Researcher: The target is Protein FAM136A from Panheteroptera: MVDAQARKAEDAMKKLINEVDLQYLRKIQANMHRCAARCCDSTTDSMEQVHNCVQKCSITLKEAEAIVQNEFNSTQDRFQRCVMECNDTVRDRIGAAPTESEMLKHQNDFESCASKCVDKHVALLPTMMKRMKELLASKQQSSALYYPS

The starting design is a 74-residue minibinder: MSLASFPRNVLIRFWIPFVAAGVIPLEEALEKADRAFEEDGDDDEEAREEARRKLREANQAPPARLARRLRGSR

Predicted starting complex, target first:
Amino acid sequence: MVDAQARKAEDAMKKLINEVDLQYLRKIQANMHRCAARCCDSTTDSMEQVHNCVQKCSITLKEAEAIVQNEFNSTQDRFQRCVMECNDTVRDRIGAAPTESEMLKHQNDFESCASKCVDKHVALLPTMMKRMKELLASKQQSSALYYPS
Amino acid sequence: MSLASFPRNVLIRFWIPFVAAGVIPLEEALEKADRAFEEDGDDDEEAREEARRKLREANQAPPARLARRLRGSR
């Protein structure tokens, strides 16, 4: 039961990652490489100056990856709190000497509660995607205009 | 930096809370992480060991311990 919900959540996450990559991250990476190529066109900069120029070209991509990571961290914190409530509720109900039948009931109660937390987490993915798109669109435009010298 | 490793990094971080929740067994999560590193062709042993360490740490969380206790009563 819970394994099936976890697989559904993983599949939804993989689709989200691929969409973010195709629409934003891959384009920012392409701009990074174009930026680096222009650094190397210089005939007047020293080798160290060209190296530093190339390193600066990666800043926007690193910022874009941090945006994606921060959005995932925020939703994961909410999921963890949801499951911790399940833990506390079920743990408090377990008696001093539970029978095997009672333990099976507690197992089912915990798994049902955790499954609802997974469903809630999956339901938040579209909202997370919308916010990521807004923030990444800003970085994509900045990346396209950046040419360090 | 390679964007090829980015989906792996996000997926591994995705599994950590599920291990902590007792939703995914530790061994299954370790196999998924190893597979993701192999699919990327990434030989970064330090990143792989860090990912495995975080998964083992997540397995010590109270919900994961409760889930094992509930199953172990059988």
């Amino acid at each position: 039961m819970v394994d099936a919900q976890a697989r559904k959540a993983e599949d939804a996450m993989k689709k989200l990652i691929n969409e973010v990559d195709l629409q934003y991250l891959r384009k920012i990476q392409a701009n990074m490489h174009r930026c680096a190529a222009r650094c190397c066109d210089s005939t007047t900069d020293s080798m160290e100056q060209v190296h530093n120029c190339v390193q600066k070209c990666s800043i926007t991509l690193k910022e874009a990856e941090a945006i994606v990571q921060n959005e995932f961290n925020s939703t994961q914190d909410r999921f963890q709190r949801c499951v911790m409530e399940c833990n506390d509720t079920v743990r408090d109900r377990i008696g001093a000497a539970p029978t095997e039948s009672e333990m099976l009931k507690h197992q089912n109660d915990f798994e049902s509660c955790a499954s609802k937390c997974v469903d809630k987490h999956v339901a938040l993915l579209p909202t997370m995607m919308k916010r990521m798109k807004e923030l990444l669109a800003s970085k994509q435009q900045s990346s396209a205009l950046y040419y360090p010298s | 930096m390679s964007l090829a490793s980015f989906p792996r990094n996000v997926l591994i971080r995705f599994w950590i809370p599920f291990v902590a929740a007792g939703v995914i067994p530790l061994e299954e999560a370790l196999e998924k992480a190893d597979r993701a590193f192999e699919e990327d062709g990434d030989d970064d042993e330090e990143a792989r060991e860090e990912a495995r360490r975080k998964l083992r740490e997540a397995n010590q969380a109270p919900p994961a311990r409760l889930a094992r206790r509930l199953r172990g009563s059988r």

Modeller: All structures and binding effects here are model predictions, so experiments might show something different.

Researcher: What happens when the binder's Phe14, in its first helix, changes to Leu?

Modeller: Predicted affinity decreases sharply, so the starting design remains the current lead. Phe14 lies against the target's Ala9, Glu10 and Met13. Leucine keeps Met13 but trades the others for Phe72 and Gln76, and the binder's Phe18 loses the target's Ala6. A flat ring probably fills this site better than a shorter, branched chain.

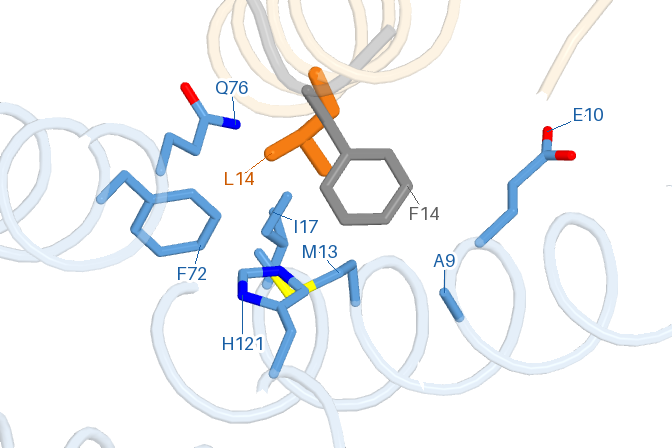
Phe14 to Leu near target Ala9, Glu10, Met13, Phe72 and Gln76, with the old side chain gray, the new one orange and target residues blue. The close-ups each come from a single predicted structure, whose polar contacts are dashed; the discussion ignores those that don't recur across predictions.

Researcher: What about Leu66 to Tyr in the fourth helix, with Arg74 to Met in the tail?

Modeller: The pair is expected to hurt badly and is dropped. Leu66 nestles against the target's Asn87, Val90 and Phe110. In a different overall pose, tyrosine hydrogen-bonds to Asn87 and meets Val90, Ile94 and His106, leaving Phe110. Arg74 only grazes the target's Glu100, and methionine finds no lasting partner. The ring may be too bulky, but the two effects cannot be separated.

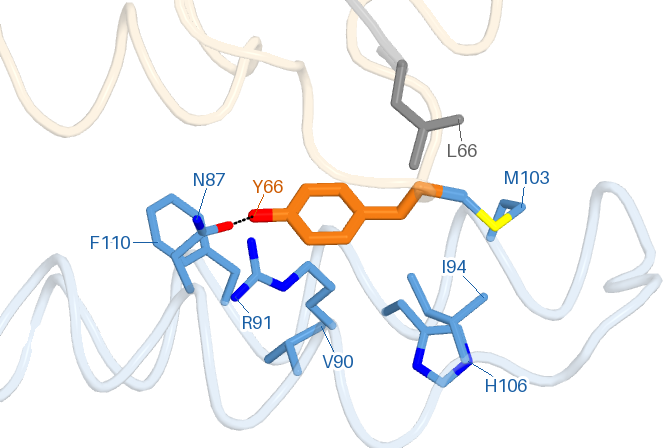
Leu66 to Tyr, with the old binder laid onto the new pose, near target Asn87, Val90, Ile94, His106 and Phe110.

Researcher: And Phe14 to Leu combined with Pro17 to Arg, both in the first helix?

Modeller: That is predicted to be severely damaging, and neither is kept. Pro17 normally rests on the target's Gln76, Phe79 and Gln80, but this variant cannot be placed reliably, so its contacts are unknown. Leu14 is already costly alone, which leaves arginine's role unclear.

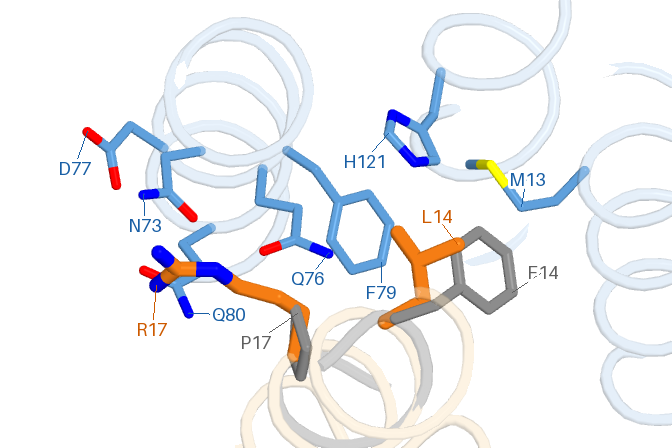
Phe14 to Leu and Pro17 to Arg, laid onto the earlier pose, near target Met13, Gln76, Phe79 and Gln80.

Researcher: How does Leu3 to Ile fare, at the start of that helix?

Modeller: It is predicted to be tolerated, with no gain, so the current lead stands. Isoleucine keeps leucine's contacts with the target's Gln29 and Leu61 and adds Met32, while the binder's Met1 loses the target's Lys62. Either hydrophobic shape seems adequate.

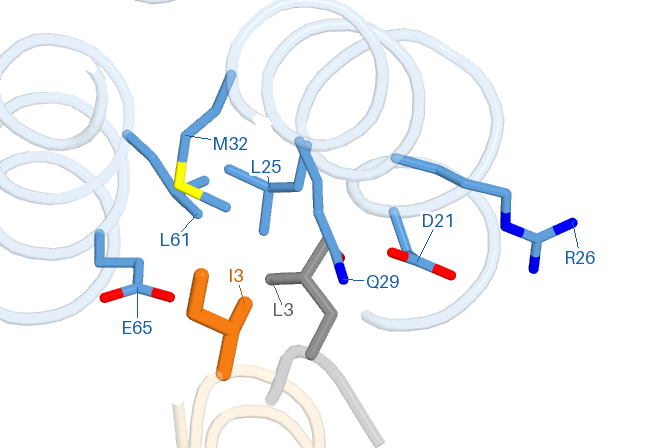
Leu3 to Ile near target Gln29, Met32 and Leu61.

Researcher: Suppose Leu3 changes to Thr, along with Leu70 to Thr in the fourth helix.

Modeller: That is computed to be highly unfavorable and is set aside. The pose shifts, and Thr3 meets the target's Leu25 and Glu65 instead of Gln29 and Leu61. Leu70 covers the target's Met103, His106, Gln107 and Phe110, whereas Thr70 holds on to nothing. Smaller, more polar side chains plausibly bury too little surface, though neither change can be blamed alone.

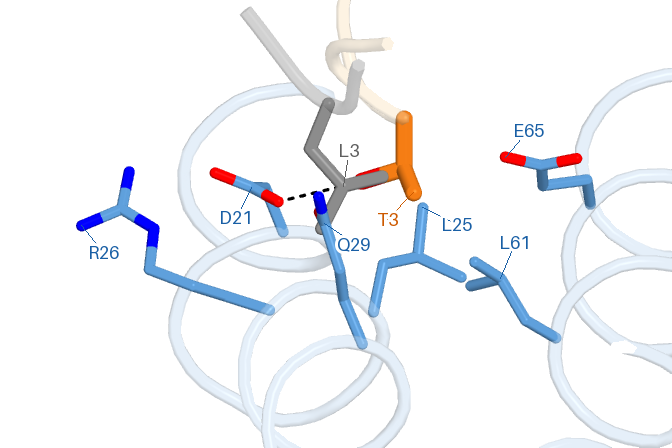
Leu3 to Thr near target Leu25, Gln29, Leu61 and Glu65.

Researcher: What does Val10 to Leu do in the first helix?

Modeller: It is predicted to improve binding, and this becomes the current lead. Valine touches the target's Ile17 and Phe72, and leucine keeps both while reaching Val68. The extra carbon probably fills this hydrophobic patch better, and leucine also suits helices. A like-charge pairing of binder Glu28 with target Asp3 disappears too, as do the contacts of binder Met1 with Lys62 and binder Ile24 with Ala6.

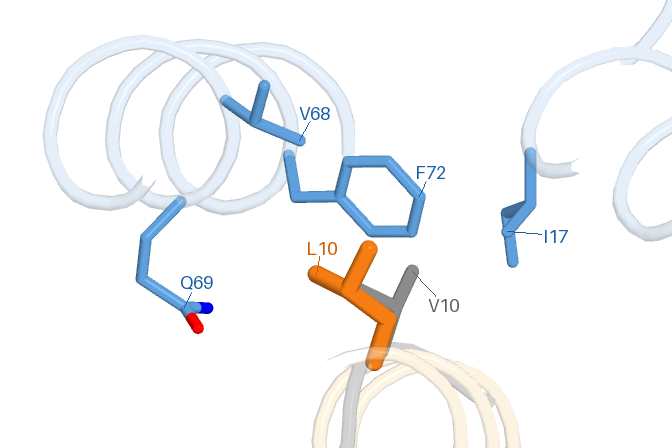
Val10 to Leu near target Ile17, Val68 and Phe72.

Researcher: What about its neighbor, Asn9 to Lys?

Modeller: This is expected to hurt, so Asn9 stays. Neither side chain has a lasting contact with the target. The binder's Leu10 slips off the target's Val68, but the contacts offer no clear explanation.

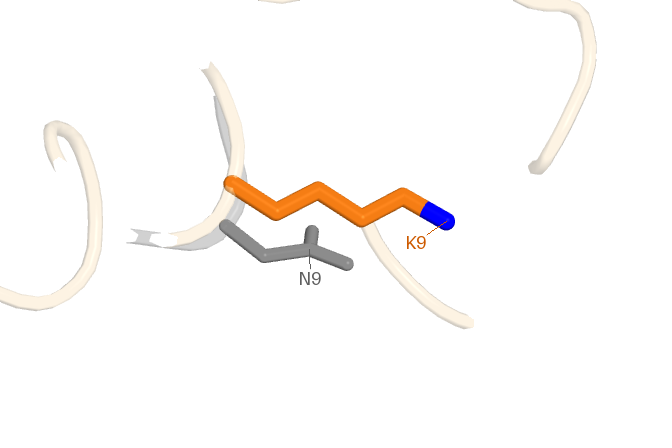
Asn9 to Lys, with no target residue close enough to draw.

Researcher: And Ala21 to Leu, late in the first helix?

Modeller: Predicted affinity decreases steeply, and alanine is retained. Ala21 sits against the target's Phe79 and Val83. Leucine keeps these and adds Ala114, while the binder's Leu10 loses Val68. The space may fit little more than a methyl group, so added contacts could reflect crowding.

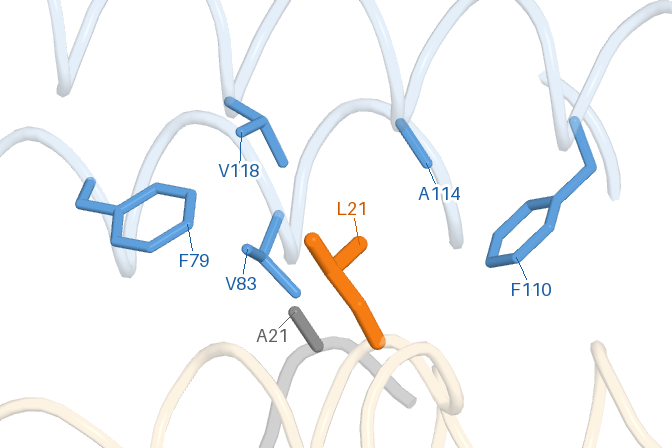
Ala21 to Leu near target Phe79, Val83 and Ala114.

Researcher: In the fourth helix, what comes of Arg69 to Leu?

Modeller: The change is computed to be neutral and is not adopted. Arginine leans on the target's Ile94, whereas leucine merely brushes Met103. That suggests neither the Ile94 contact nor the positive charge contributes much.

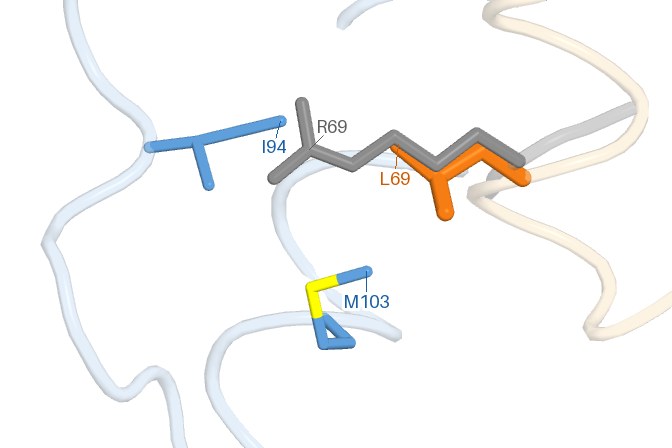
Arg69 to Leu near target Ile94 and Met103.

Researcher: How about Phe14 to Tyr in the first helix?

Modeller: Predicted affinity is essentially unchanged, so Phe14 stays. Tyrosine still lies against the target's Ala9 and Met13, gives up Glu10, and hydrogen-bonds to His121 and the backbone of Ala9. Those bonds may only repay the cost of taking a hydroxyl out of water. Alongside the leucine result, this suggests that the aromatic ring is what matters.

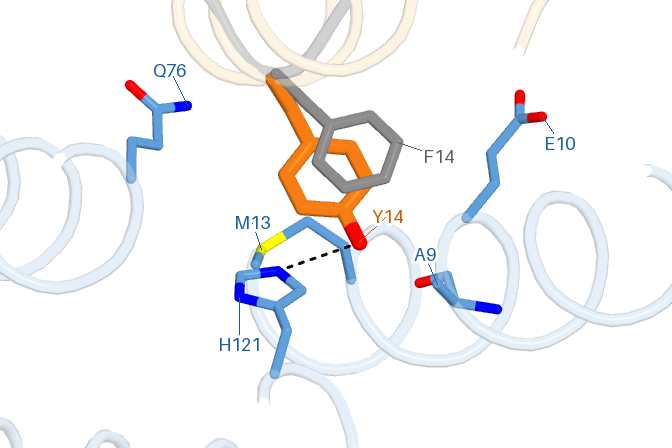
Phe14 to Tyr near target Ala9, Glu10, Met13 and His121.

Researcher: What happens with Pro17 to Gly?

Modeller: It is expected to help and joins the current lead. Proline's packing against the target's Gln76, Phe79 and Gln80 gives way to a backbone hydrogen bond with Gln80. The binder's Arg13 and Phe14 now reach the target's Phe72, and Arg13 forms a salt bridge with Asp77, although Leu10 loses Val68. Removing the rigid ring may let the helix settle more closely.

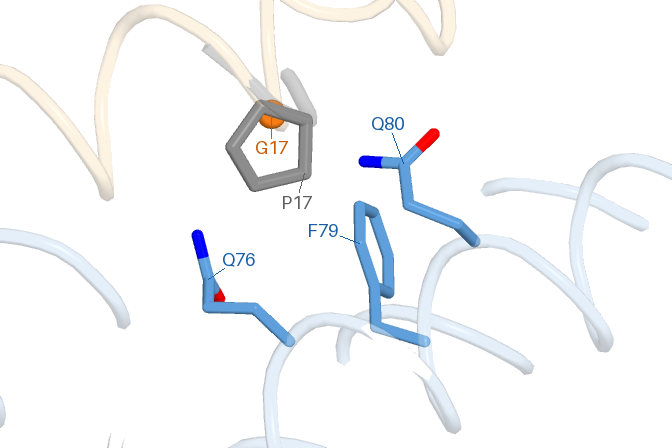
Pro17 to Gly near target Gln76, Phe79 and Gln80.

Researcher: And Pro7 to Ala together with Arg13 to Gln, in the same helix?

Modeller: The pair is predicted to be advantageous, and both are carried forward. Position 7 only skims the target's Ile17 either way. Gln13 gives up arginine's Asp77 salt bridge and its packing on the target's Phe72 and Gln76, but keeps the Asn73 hydrogen bond and adds one to Gln69, plus a backbone bond with Gln76. A neutral amide may suit this amide-rich patch, and alanine may steady the helix, but the credit cannot be divided.

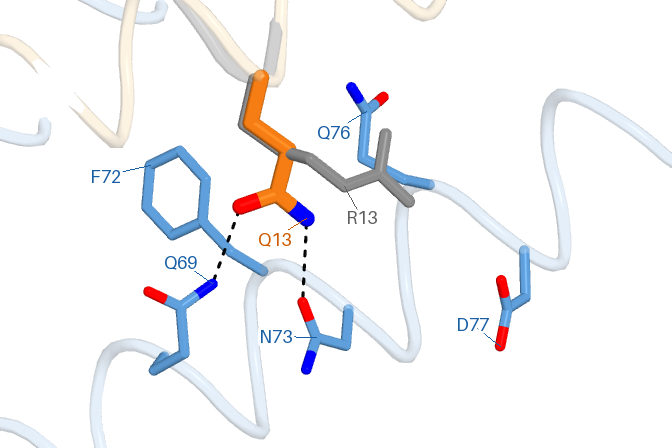
Arg13 to Gln near target Gln69, Phe72, Asn73, Gln76 and Asp77.

Researcher: What about Ala67 to Tyr with Leu70 to Ala, in the fourth helix?

Modeller: Together they are predicted to impair binding, so the current lead is unchanged. Ala67 grazes the target's Phe110, and tyrosine only grazes Gln107 and Glu111. Ala70 keeps Gln107 but loses Met103, His106 and Phe110, while the binder's Leu66 and Arg69 lose Asn87 and Ile94, respectively. The ring apparently fails to replace leucine's packing, though neither change is isolated.

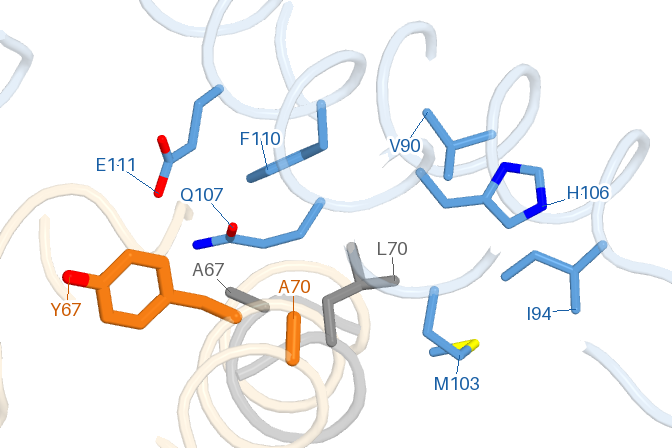
Ala67 to Tyr and Leu70 to Ala near target Met103, His106, Gln107, Phe110 and Glu111.

Researcher: How does Leu10 to Ile compare, in the first helix?

Modeller: It is predicted to be tolerated without benefit, and leucine stays. Isoleucine keeps the target's Ile17 and Phe72 and adds Gln69, while the binder's Gln13 loses its bond to Asn73. Since both isomers are larger than valine, size seems to matter more than branching.

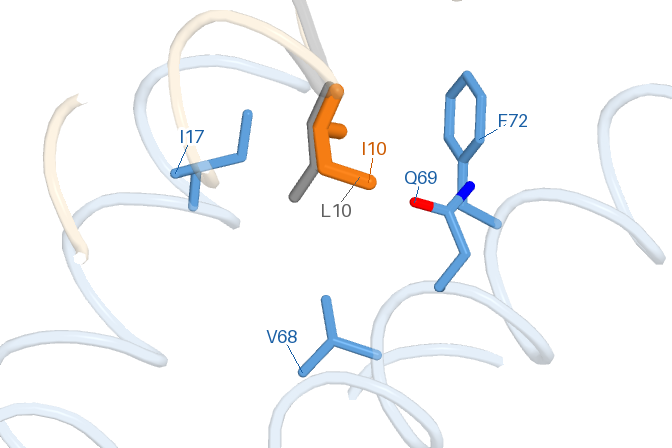
Leu10 to Ile near target Ile17, Gln69 and Phe72.

Researcher: And Arg69 to Asn, in the fourth helix?

Modeller: Predicted affinity holds steady, and arginine is kept. Asparagine leaves the target's Ile94 and makes only glancing contact with Met103. Charged, hydrophobic and polar residues fare alike here, suggesting a peripheral position.

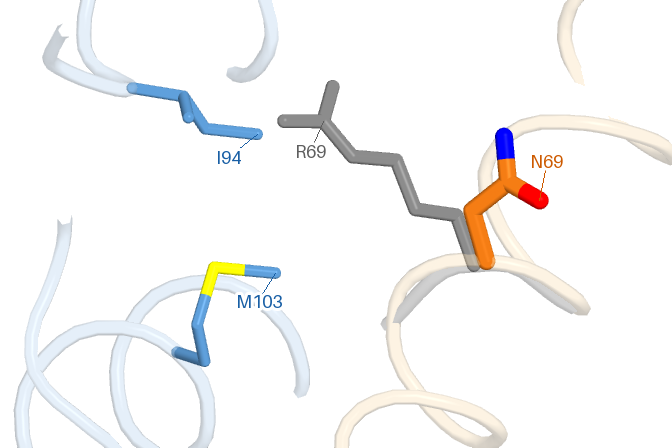
Arg69 to Asn near target Ile94 and Met103.

Researcher: What does Leu11 to Phe do in the first helix?

Modeller: It is expected to make little difference and is not taken up. The ring keeps leucine's contacts with the target's Lys14 and Ile17 and adds Met13. However, binder Phe6 loses target Leu25 and binder Phe18 loses target His121, which may offset any gain.

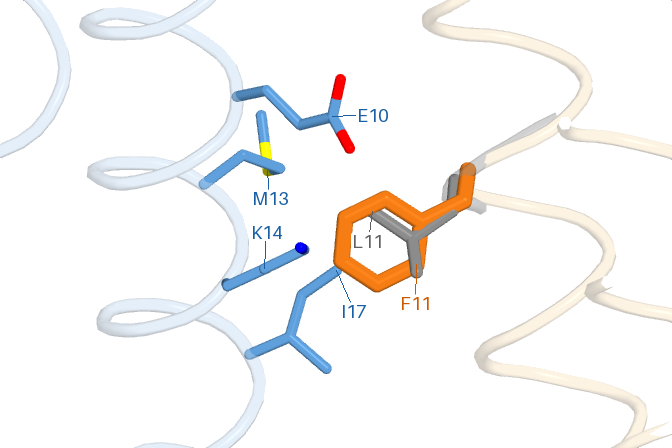
Leu11 to Phe near target Met13, Lys14 and Ile17.

Researcher: Which design is best overall?

Modeller: It carries Pro7 to Ala, Val10 to Leu, Arg13 to Gln and Pro17 to Gly, with a confidently modelled interface and far better predicted binding than the start. Its sequence is: MSLASFARNLLIQFWIGFVAAGVIPLEEALEKADRAFEEDGDDDEEAREEARRKLREANQAPPARLARRLRGSR

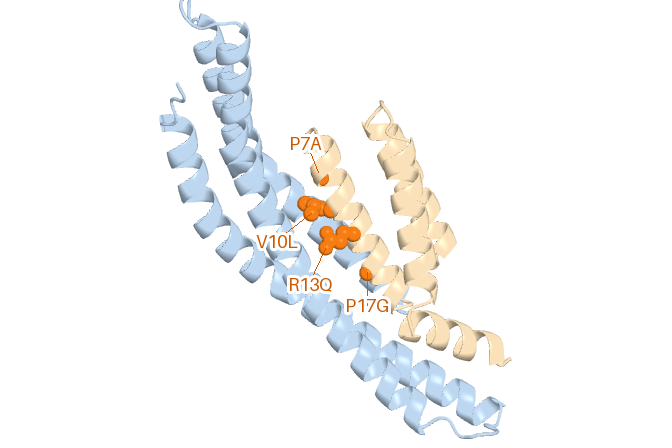
The final complex, with the target pale blue, the binder pale orange and side chains that differ from the start as orange spheres.

Researcher: So what does this target want from a binder?

Modeller: The predictions favor closely fitted hydrophobic side chains on the binder's first and fourth helices. In the first, they favor Leu or Ile at position 3 near the target's Gln29, and at position 10 against Ile17 and Phe72. Position 14 calls for an aromatic ring against Ala9 and Met13. The binder's Phe6 and Phe18, never varied, also pack against the target, and position 11 accepts Leu or Phe.

Beside the target's Phe79 and Gln80, small residues are favored, with Gly at binder position 17 and Ala at 21. Gln13, paired with Ala7, suits the polar patch of target Gln69, Asn73 and Gln76. In the fourth helix, the predictions favor keeping Leu66 and Leu70 against the target's Phe110, though that evidence comes from paired changes, while position 69 is permissive.

They argue against Leu at 14 or 21, Lys at 9 and, more tentatively, Tyr at 66 or a smaller residue at 70. Extra contacts alone do not reliably raise predicted affinity.